# Fitting a minibinder to a CoA-binding protein

A phenylalanine sits just past the end of a helix in this CoA-binding protein from Phaeovulum veldkampii, at the start of a proline-rich loop. Helix, ring and loop form much of the site for a 75-residue minibinder. All structures and outcomes here are computed from models of the complex, not measured.

Target sequence: MEPNDNILRGALDGAHVVAIVGLSPNPARPSYQVAQFWQGWGARIVPVNPGHAGELILGEQVWPDLAAIPAQTAVDTLDIFRRSEAVPDIVDQALVHLPQLAVIWMQLGIRHPQAAGRARARGLLVIEDRCPKIEAARLWFPGQPPTNYEV

Starting binder: MDLEEVQEELLKKMVSGEMEDAVKLFAKYRKKFNFSKKDVKEFIKFLIRLFGDKEKGKELYEKYFGDDGLDIDFQ

Backbone model:
């Protein structure tokens, strides 16, 4: 079942600390552009990419995996830029290491109903095959700005 | 174009284009749809949030809407 617009608005408005799995340092890549979106939206990003661990992307340290994120970071939102086959392991690690996690976004073309089901059973909101930047733009323009944007 | 068509094109520019492309389109149809100074400010504020680029948003505001006033703080 597709999330309705009110659910999507809530997910966007509630995002304060966003872990981004598969964040690329290349500004031409969607993961980088969505990370810029999250920062503009007022969230802190937490980049996760084993190939870039220890580097800075958009001013934030890159962690090699979810387990490496410092325990006090309080990640509330996970944004996954990995192929669907990698999703189950990422979700399982998120459920173990991110106790504050409330929302999982699987980016365009990324779906895993079984992993989504496990996360939903733990009370998480899971949004498959959707981009938060696209949804924010879409929700703003049909006559209404997002409810939580700040001047 | 009617308003709905402009909105669909703006969405396309915002999603897959550059910030300036969206600003140009908004400016092009400003008079036709009577977009107020408040509408312009809210649009630029939203683009700054959406693209994560305050300096570019301020630059584009001045370039396309400078007649509205140049001393506007976009947070």
């Amino acid at each position: 079942m597709e999330p309705n617009d009110n659910i999507l608005r809530g997910a966007l408005d509630g995002a304060h600390v966003v872990a981004i799995v598969g964040l690329s340092p290349n500004p031409a890549r969607p993961s980088y552009q969505v990370a810029q979106f999250w920062q503009g939206w007022g969230a802190r990003i937490v980049p996760v990419n084993p190939g870039h661990a220890g580097e800075l992307i958009l001013g934030e340290q890159v962690w090699p995996d979810l387990a490496a994120i410092p325990a006090q970071t309080a990640v509330d939102t996970l944004d996954i830029f990995r192929r669907s086959e990698a999703v189950p392991d990422i979700v399982d690690q998120a459920l173990v290491h991110l106790p504050q996690l409330a929302v999982i976004w699987m980016q365009l073309g990324i779906r895993h109903p079984q992993a989504a089901g496990r996360a939903r059973a733990r009370g998480l909101l899971v949004i498959e095959d959707r981009c938060p930047k696209i949804e924010a733009a879409r929700l703003w323009f049909p006559g209404q700005p997002p409810t939580n944007y700040e001047v | 174009m009617d308003l709905e068509e402009v909105q669909e094109e703006l969405l396309k520019k915002m999603v897959s284009g550059e910030m300036e492309d969206a600003v140009k389109l908004f400016a092009k149809y400003r008079k036709k749809f009577n977009f107020s100074k408040k509408d312009v400010k809210e649009f630029i504020k939203f683009l700054i949030r959406l693209f994560g680029d305050k300096e570019k948003g301020k630059e584009l505001y001045e370039k396309y809407f400078g007649d509205d006033g140049l001393d506007i703080d976009f947070q």

In the starting model, the binder's first helix lays Q7, L10 and M14 against that phenylalanine, target F141, while L11 and V15 rest on the preceding target helix. From the binder's third helix, F43, F46, R49 and L50 cover a patch that includes target F37, W41, A137 and W140. Each round makes substitutions in the parent sequence, the best design so far, and is judged against it.

## The target loop and F141

Round 1. If Q7->L + D39->Y goes ahead, the parent sequence is predicted to be outperformed as a binder. L7 keeps the contact with target F141, offering hydrocarbon in place of an amide. D39 has no steady partner, whereas Y39 hydrogen-bonds to the backbone of target P142 and lies against P142, P145 and P146. Proline rings are good partners for aromatic side chains. The pose also shifts, bringing binder L3 and F35 onto P145 and L50 onto A136. Either substitution could account for the gain, and both are carried forward.

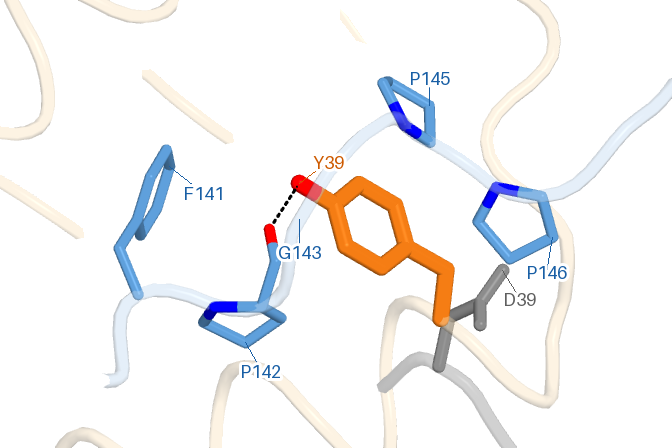
D39->Y beside target F141, P142, G143, P145 and P146, with the old side chain gray, the new one orange and target residues blue. Here and below, any dashes link polar atoms that lie close in one sampled model; only those that persist from model to model count as bonds in the text.

Round 2. L10->I + Q75->N rates as a large winner for predicted binding. I10 meets target F141 as leucine does, and position 75 has no steady contact in either form. Binder Y39 picks up G143 but leaves P146, while L3 and F35 leave P145. Isoleucine may fit the ring better, but these contacts do not explain so large a gain. The variant becomes the parent sequence.

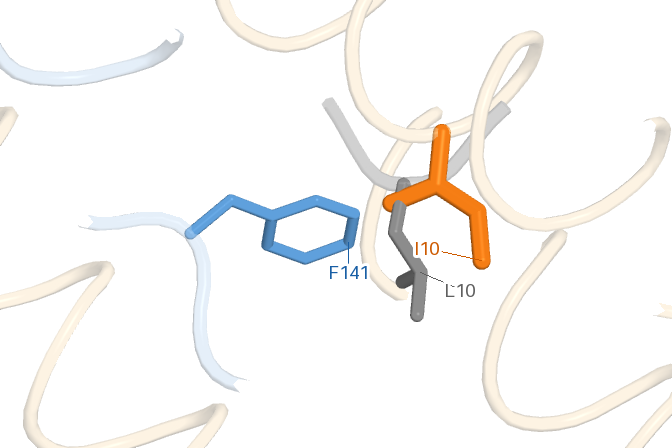
L10->I beside target F141.

## The helical face

Round 3 enters K38->H + F43->A + F46->H + R49->W. Predicted affinity worsens greatly, and the variant has no reliable docked structure. In the parent sequence, K38 touches target P145, F43 meets F141, R49 lies on W41, and F46 spans A137, W140, F141 and P142. Removing one phenyl ring and making another polar plausibly weakens this hydrophobic cluster. The variant is discarded.

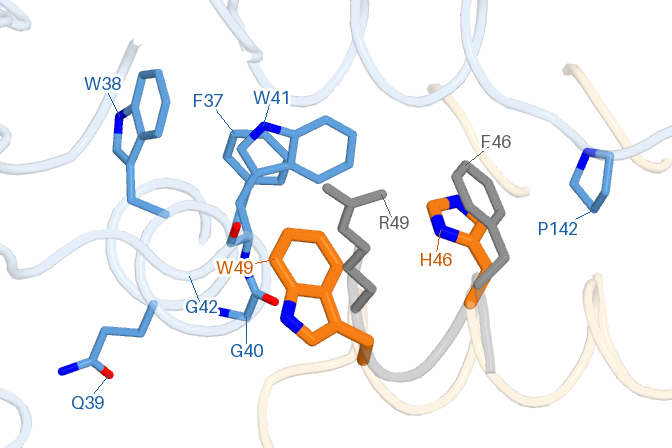
F46->H + R49->W laid onto the parent's pose, near target F37, G40, W41 and P142.

Round 4. With V15->I + L25->M, the modelled complex seems just as tightly bound. I15 rests on target I134 as valine does, so its extra carbon finds no new partner. Position 25 stays off the interface, and the parent sequence is retained.

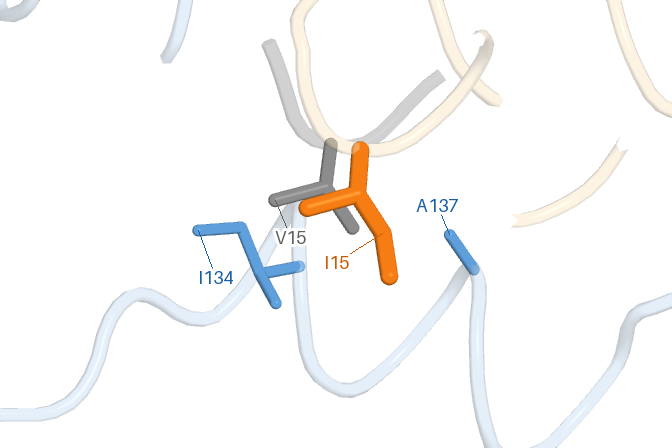
V15->I beside target I134 and A137.

Round 5. If L11->W + F46->T goes ahead, the parent sequence is expected to remain by far the better binder. The variant cannot be placed with confidence. Binder L11 normally fits against target A137, R138 and F141, where tryptophan may be too bulky, and threonine is too short to cover the surface that F46 does. Either could be responsible, and neither is kept.

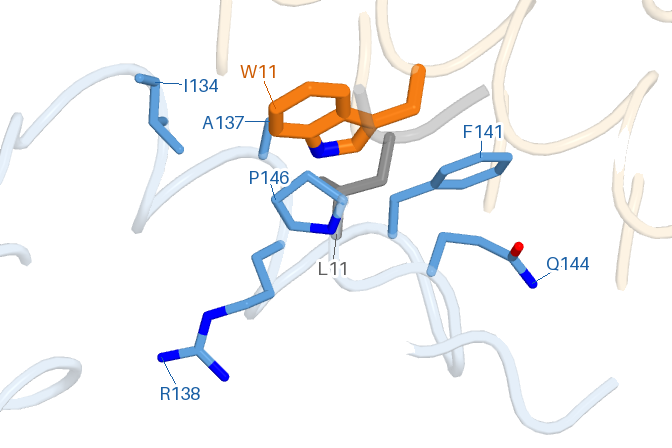
L11->W near target I134, A137, R138 and F141.

## Side chains around F141 and P142

Round 6. D2->S + I10->L + M14->I + Y39->F rates as a heavy loser for predicted binding and is dropped. L10 and I14 still meet target F141, and position 2 has no steady contact. F39 stays on P142 and G143 but, lacking a hydroxyl, loses the backbone hydrogen bond, along with the contacts to Q144 and P145. Binder F43 also leaves F141, and L50 leaves K133. The missing hydroxyl is a plausible cause, although the return to leucine at 10 may contribute.

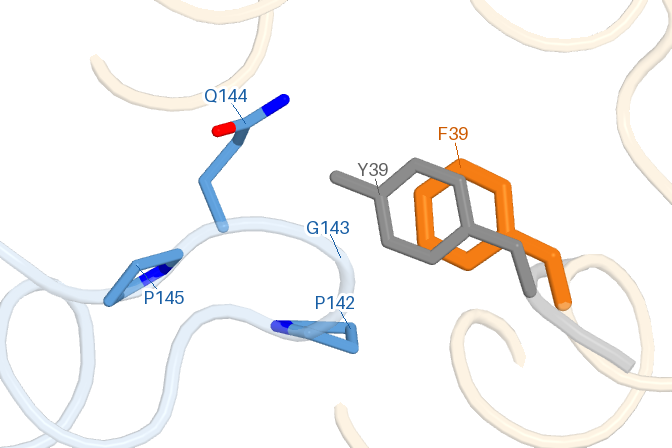
Y39->F beside target P142, G143, Q144 and P145.

Round 7 enters I10->Y + N34->T + F43->L + F46->W. Computed affinity falls sharply, with no dependable pose, so the parent sequence stands. N34 only grazes target Q144, but I10, F43 and F46 all bear on F141. Reshaping them together may spoil the pocket around that ring, even though tryptophan keeps position 46 aromatic.

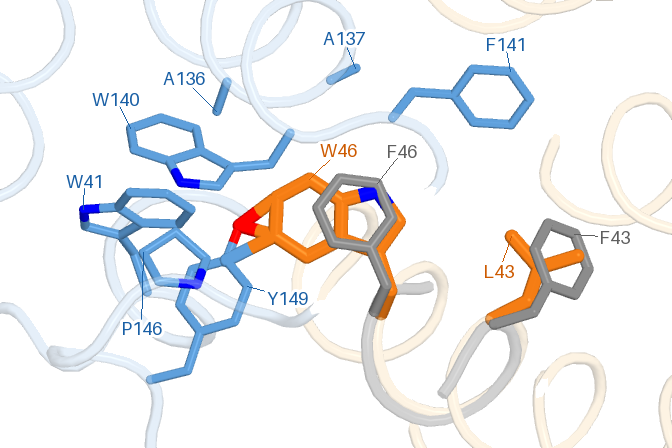
F46->W + F43->L near target W41, A137, W140 and F141.

Round 8. With Y39->L + R49->Q, the modelled complex seems much more loosely bound. L39 has no steady hold on the target loop, and Q49 merely brushes F37, G40 and W41, where arginine lies against the W41 ring. The pose shifts: binder M14 gains A137, but F46 loses F141 and L50 loses A136. Both shorter side chains appear to give up useful contact, and neither is carried forward.

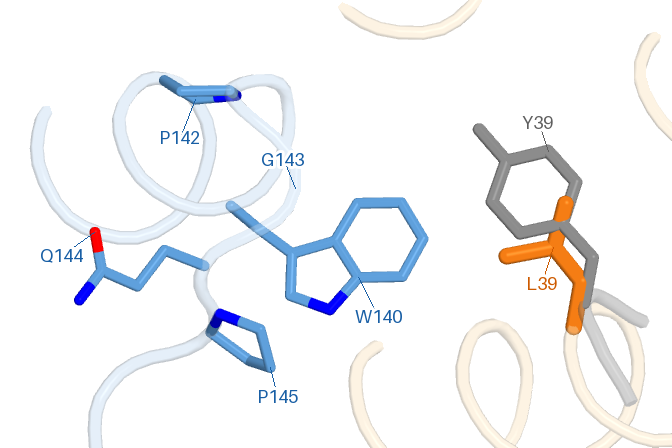
Y39->L near target W140, P142, G143, Q144 and P145.

Round 9. If I10->V + K38->R goes ahead, the parent sequence is predicted to stay the better binder. V10 still touches target F141, with a smaller side chain, while R38 loses the contact that lysine makes with P145. The cost could lie at either position, and the pair is set aside.

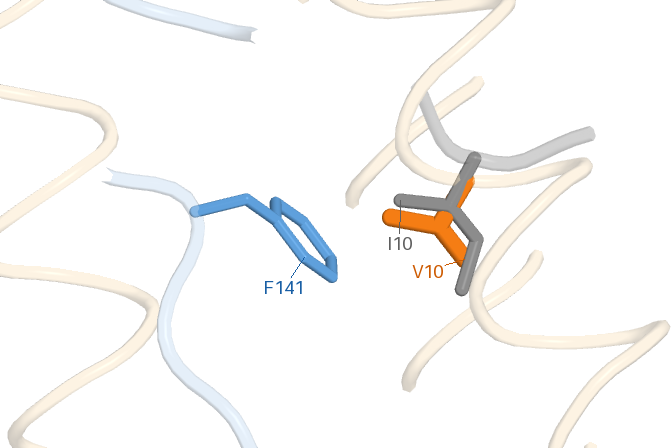
I10->V beside target F141.

## The region around K133 and A137

Round 10. M14->W + F35->N + F46->E + L50->W rates as a severe loser for predicted binding, yields no trustworthy pose and is rejected. In the parent sequence, M14 meets target F141, F35 skims Q144, and L50 nestles among F37, K133, A136 and A137. The tryptophans may crowd their sites, while glutamate at 46 would put a charge against a largely nonpolar surface.

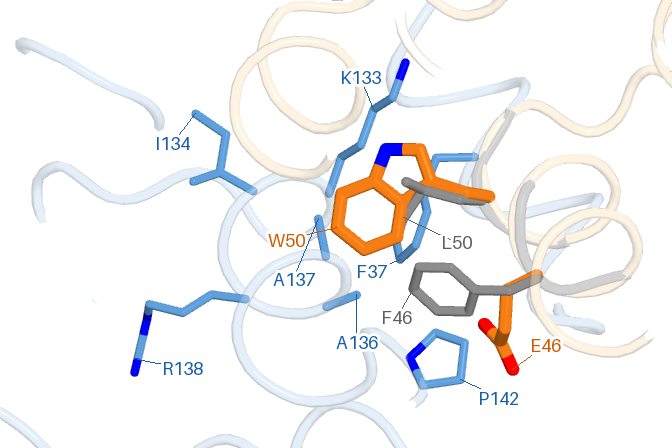
L50->W + F46->E laid onto the parent's pose, near target F37, K133, A136, A137 and P142.

Round 11 enters M14->L + G17->N + E18->K + D71->E. Predicted affinity improves. L14 preserves the contact with target F141, and positions 18 and 71 have no steady partners before or after. Glycine at 17 has none either, but N17 packs against target Q33 and hydrogen-bonds to Q33 and K133. An amide, able to donate and accept hydrogen bonds, suits this polar rim. N17 is the likeliest source of the gain, though it is not tested alone. All four substitutions pass into the parent sequence.

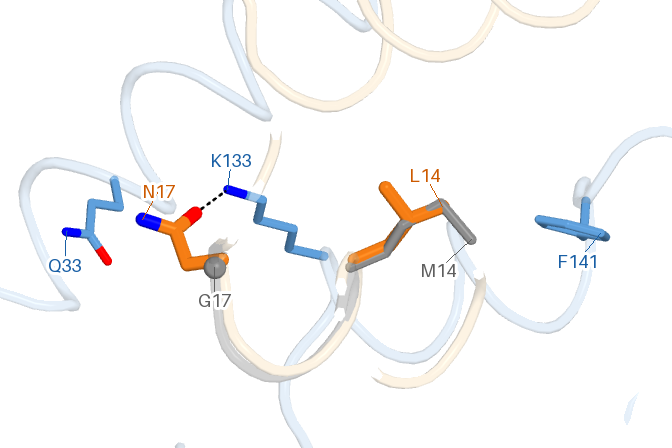
G17->N + M14->L beside target Q33, K133 and F141.

Round 12. With E4->Q + L14->N + F46->I + R49->F, the complex is expected to be far more loosely bound, and its arrangement is uncertain. E4 has no steady contact to lose. However, N14 would offer target F141 a polar group, I46 lacks the broad ring of phenylalanine, and F49 replaces the arginine on W41. The effects cannot be separated, and the parent sequence is kept.

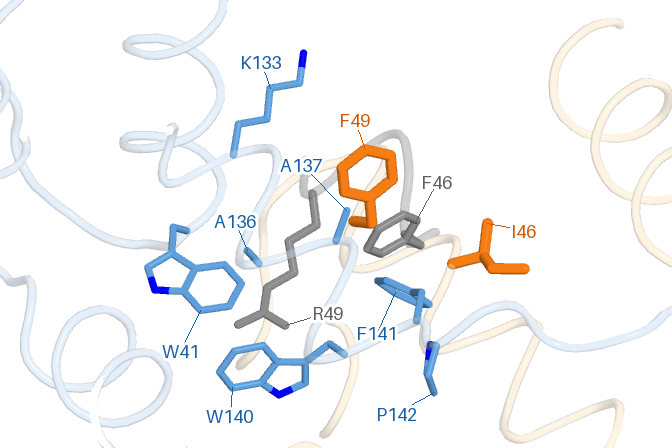
F46->I + R49->F near target W41, A137, W140, F141 and P142.

## Center and rim of the interface

Round 13. If I10->L + L11->N + Y39->W + F51->W goes ahead, the parent sequence is predicted to bind far better than the variant, which finds no convincing pose and is dropped. Besides altering I10 against target F141, the set puts a polar side chain where L11 meets A137 and R138, removes the tyrosine hydroxyl at the loop, and enlarges F51 beside K133. Retaining F46 is evidently not enough to hold the modelled interface together.

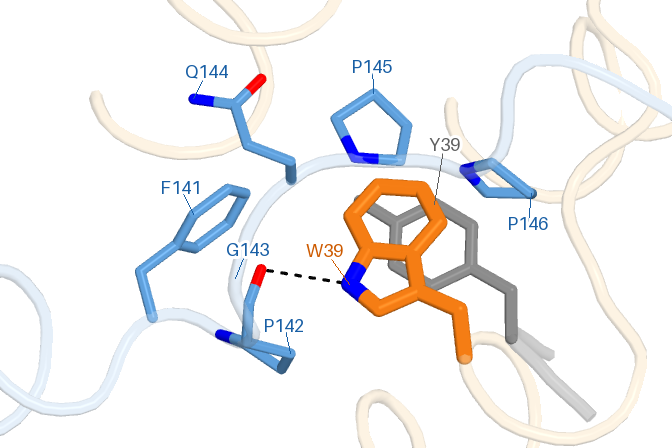
Y39->W near target F141, P142, G143 and P145.

Round 14. E4->H + N17->R + E42->I + F46->A rates as a major loser for predicted binding, with no reliable placement, and is not kept. In the parent sequence, E4 has no steady contact and E42 just reaches target P142. Alanine at 46 probably leaves a cavity over A137 and W140, while R17 replaces the hydrogen-bonding amide with a positive charge near K133.

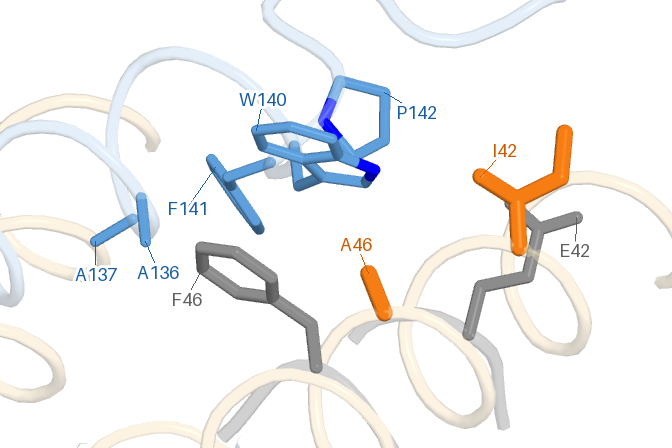
F46->A + E42->I near target A137, W140, F141 and P142.

## The binder's first helix

Round 15 enters I10->T + V15->I. Computed affinity is maintained, and the parent sequence stays. T10 still touches target F141 and I15 touches I134, although binder Y39 loses G143. Threonine is about the size of valine, so its tolerance here suggests that the loss in round 9 may owe more to K38->R than to a smaller residue at 10.

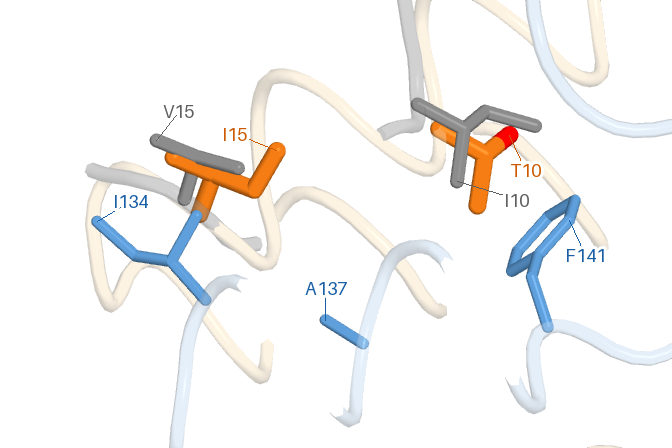
V15->I + I10->T beside target I134, A137 and F141.

Round 16. With K12->E + V15->I, the modelled complex again seems just as tightly bound. Position 12 has no steady target contact with either charge, and I15 repeats valine's contact with I134. Neither substitution is adopted.

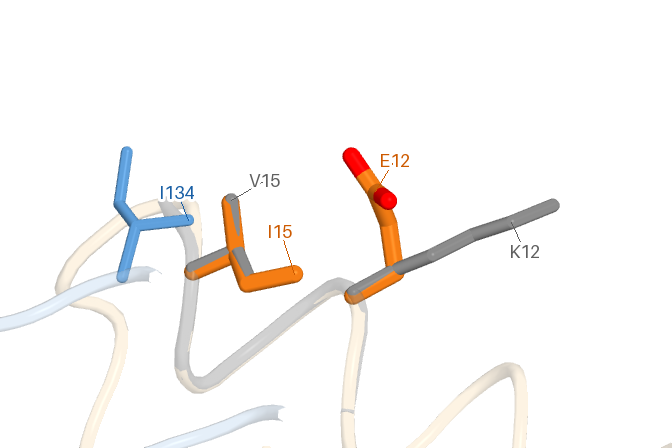
V15->I + K12->E, with target I134.

Round 17. If K13->F + V15->I goes ahead, the parent sequence is predicted to be matched as a binder, so it is retained. The new ring at 13 finds no steady partner, and I15 again rests on target I134. Added hydrophobic bulk appears to bring nothing when it does not reach the target.

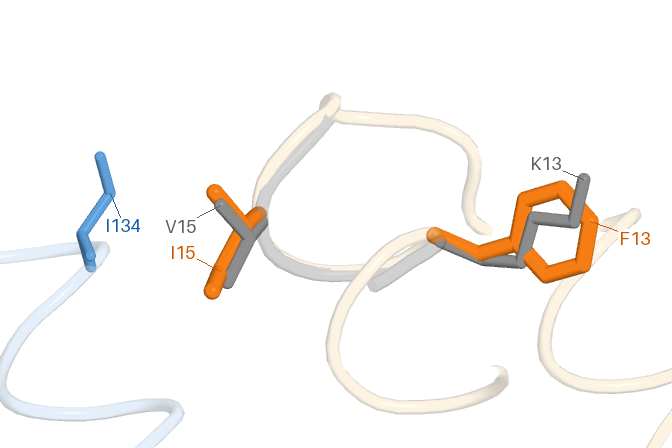
V15->I + K13->F, with target I134.

## What the target asks of a binder

The best design is the round 11 variant, which has a confidently modelled interface and is predicted to bind far better than the starting binder.

Final binder: MDLEEVLEEILKKLVSNKMEDAVKLFAKYRKKFNFSKKYVKEFIKFLIRLFGDKEKGKELYEKYFGDDGLEIDFN

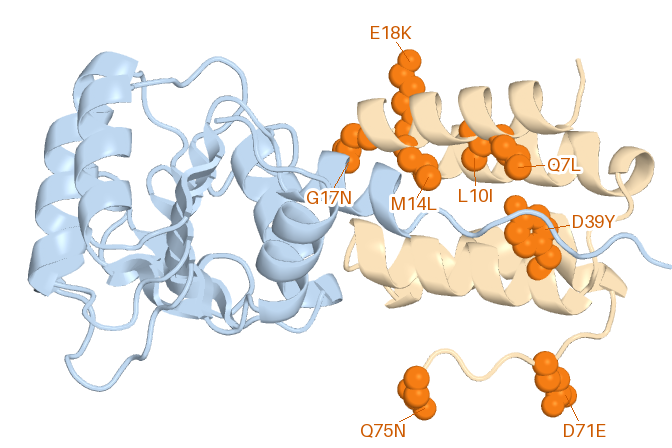
The whole final complex, with the target pale blue, the binder pale orange and side chains that differ from the start as orange spheres.

The predictions favor a hydrophobic pocket around target F141, built from binder L7, I10, L14, F43 and F46. Beside it, L11 and L50 cover the target helix around A137, and R49 lies on W41. Phenylalanine is the favored residue at 46: every variant replacing it loses a credible pose, although each carries other substitutions too.

At the edges, the predictions favor side chains that both pack and hydrogen-bond: tyrosine at 39 for the backbone of target P142, and asparagine at 17 for Q33 and K133. Lysine is the safer choice at 38. Position 15 accepts valine or isoleucine, position 10 tolerates threonine alongside I15, and the substitutions tried at 12, 13 and 25 appear neutral.

The models argue against combinations that remove the ring or hydroxyl at 39, make 11, 14 or 46 polar, or put tryptophan at 11, 14, 46 or 50.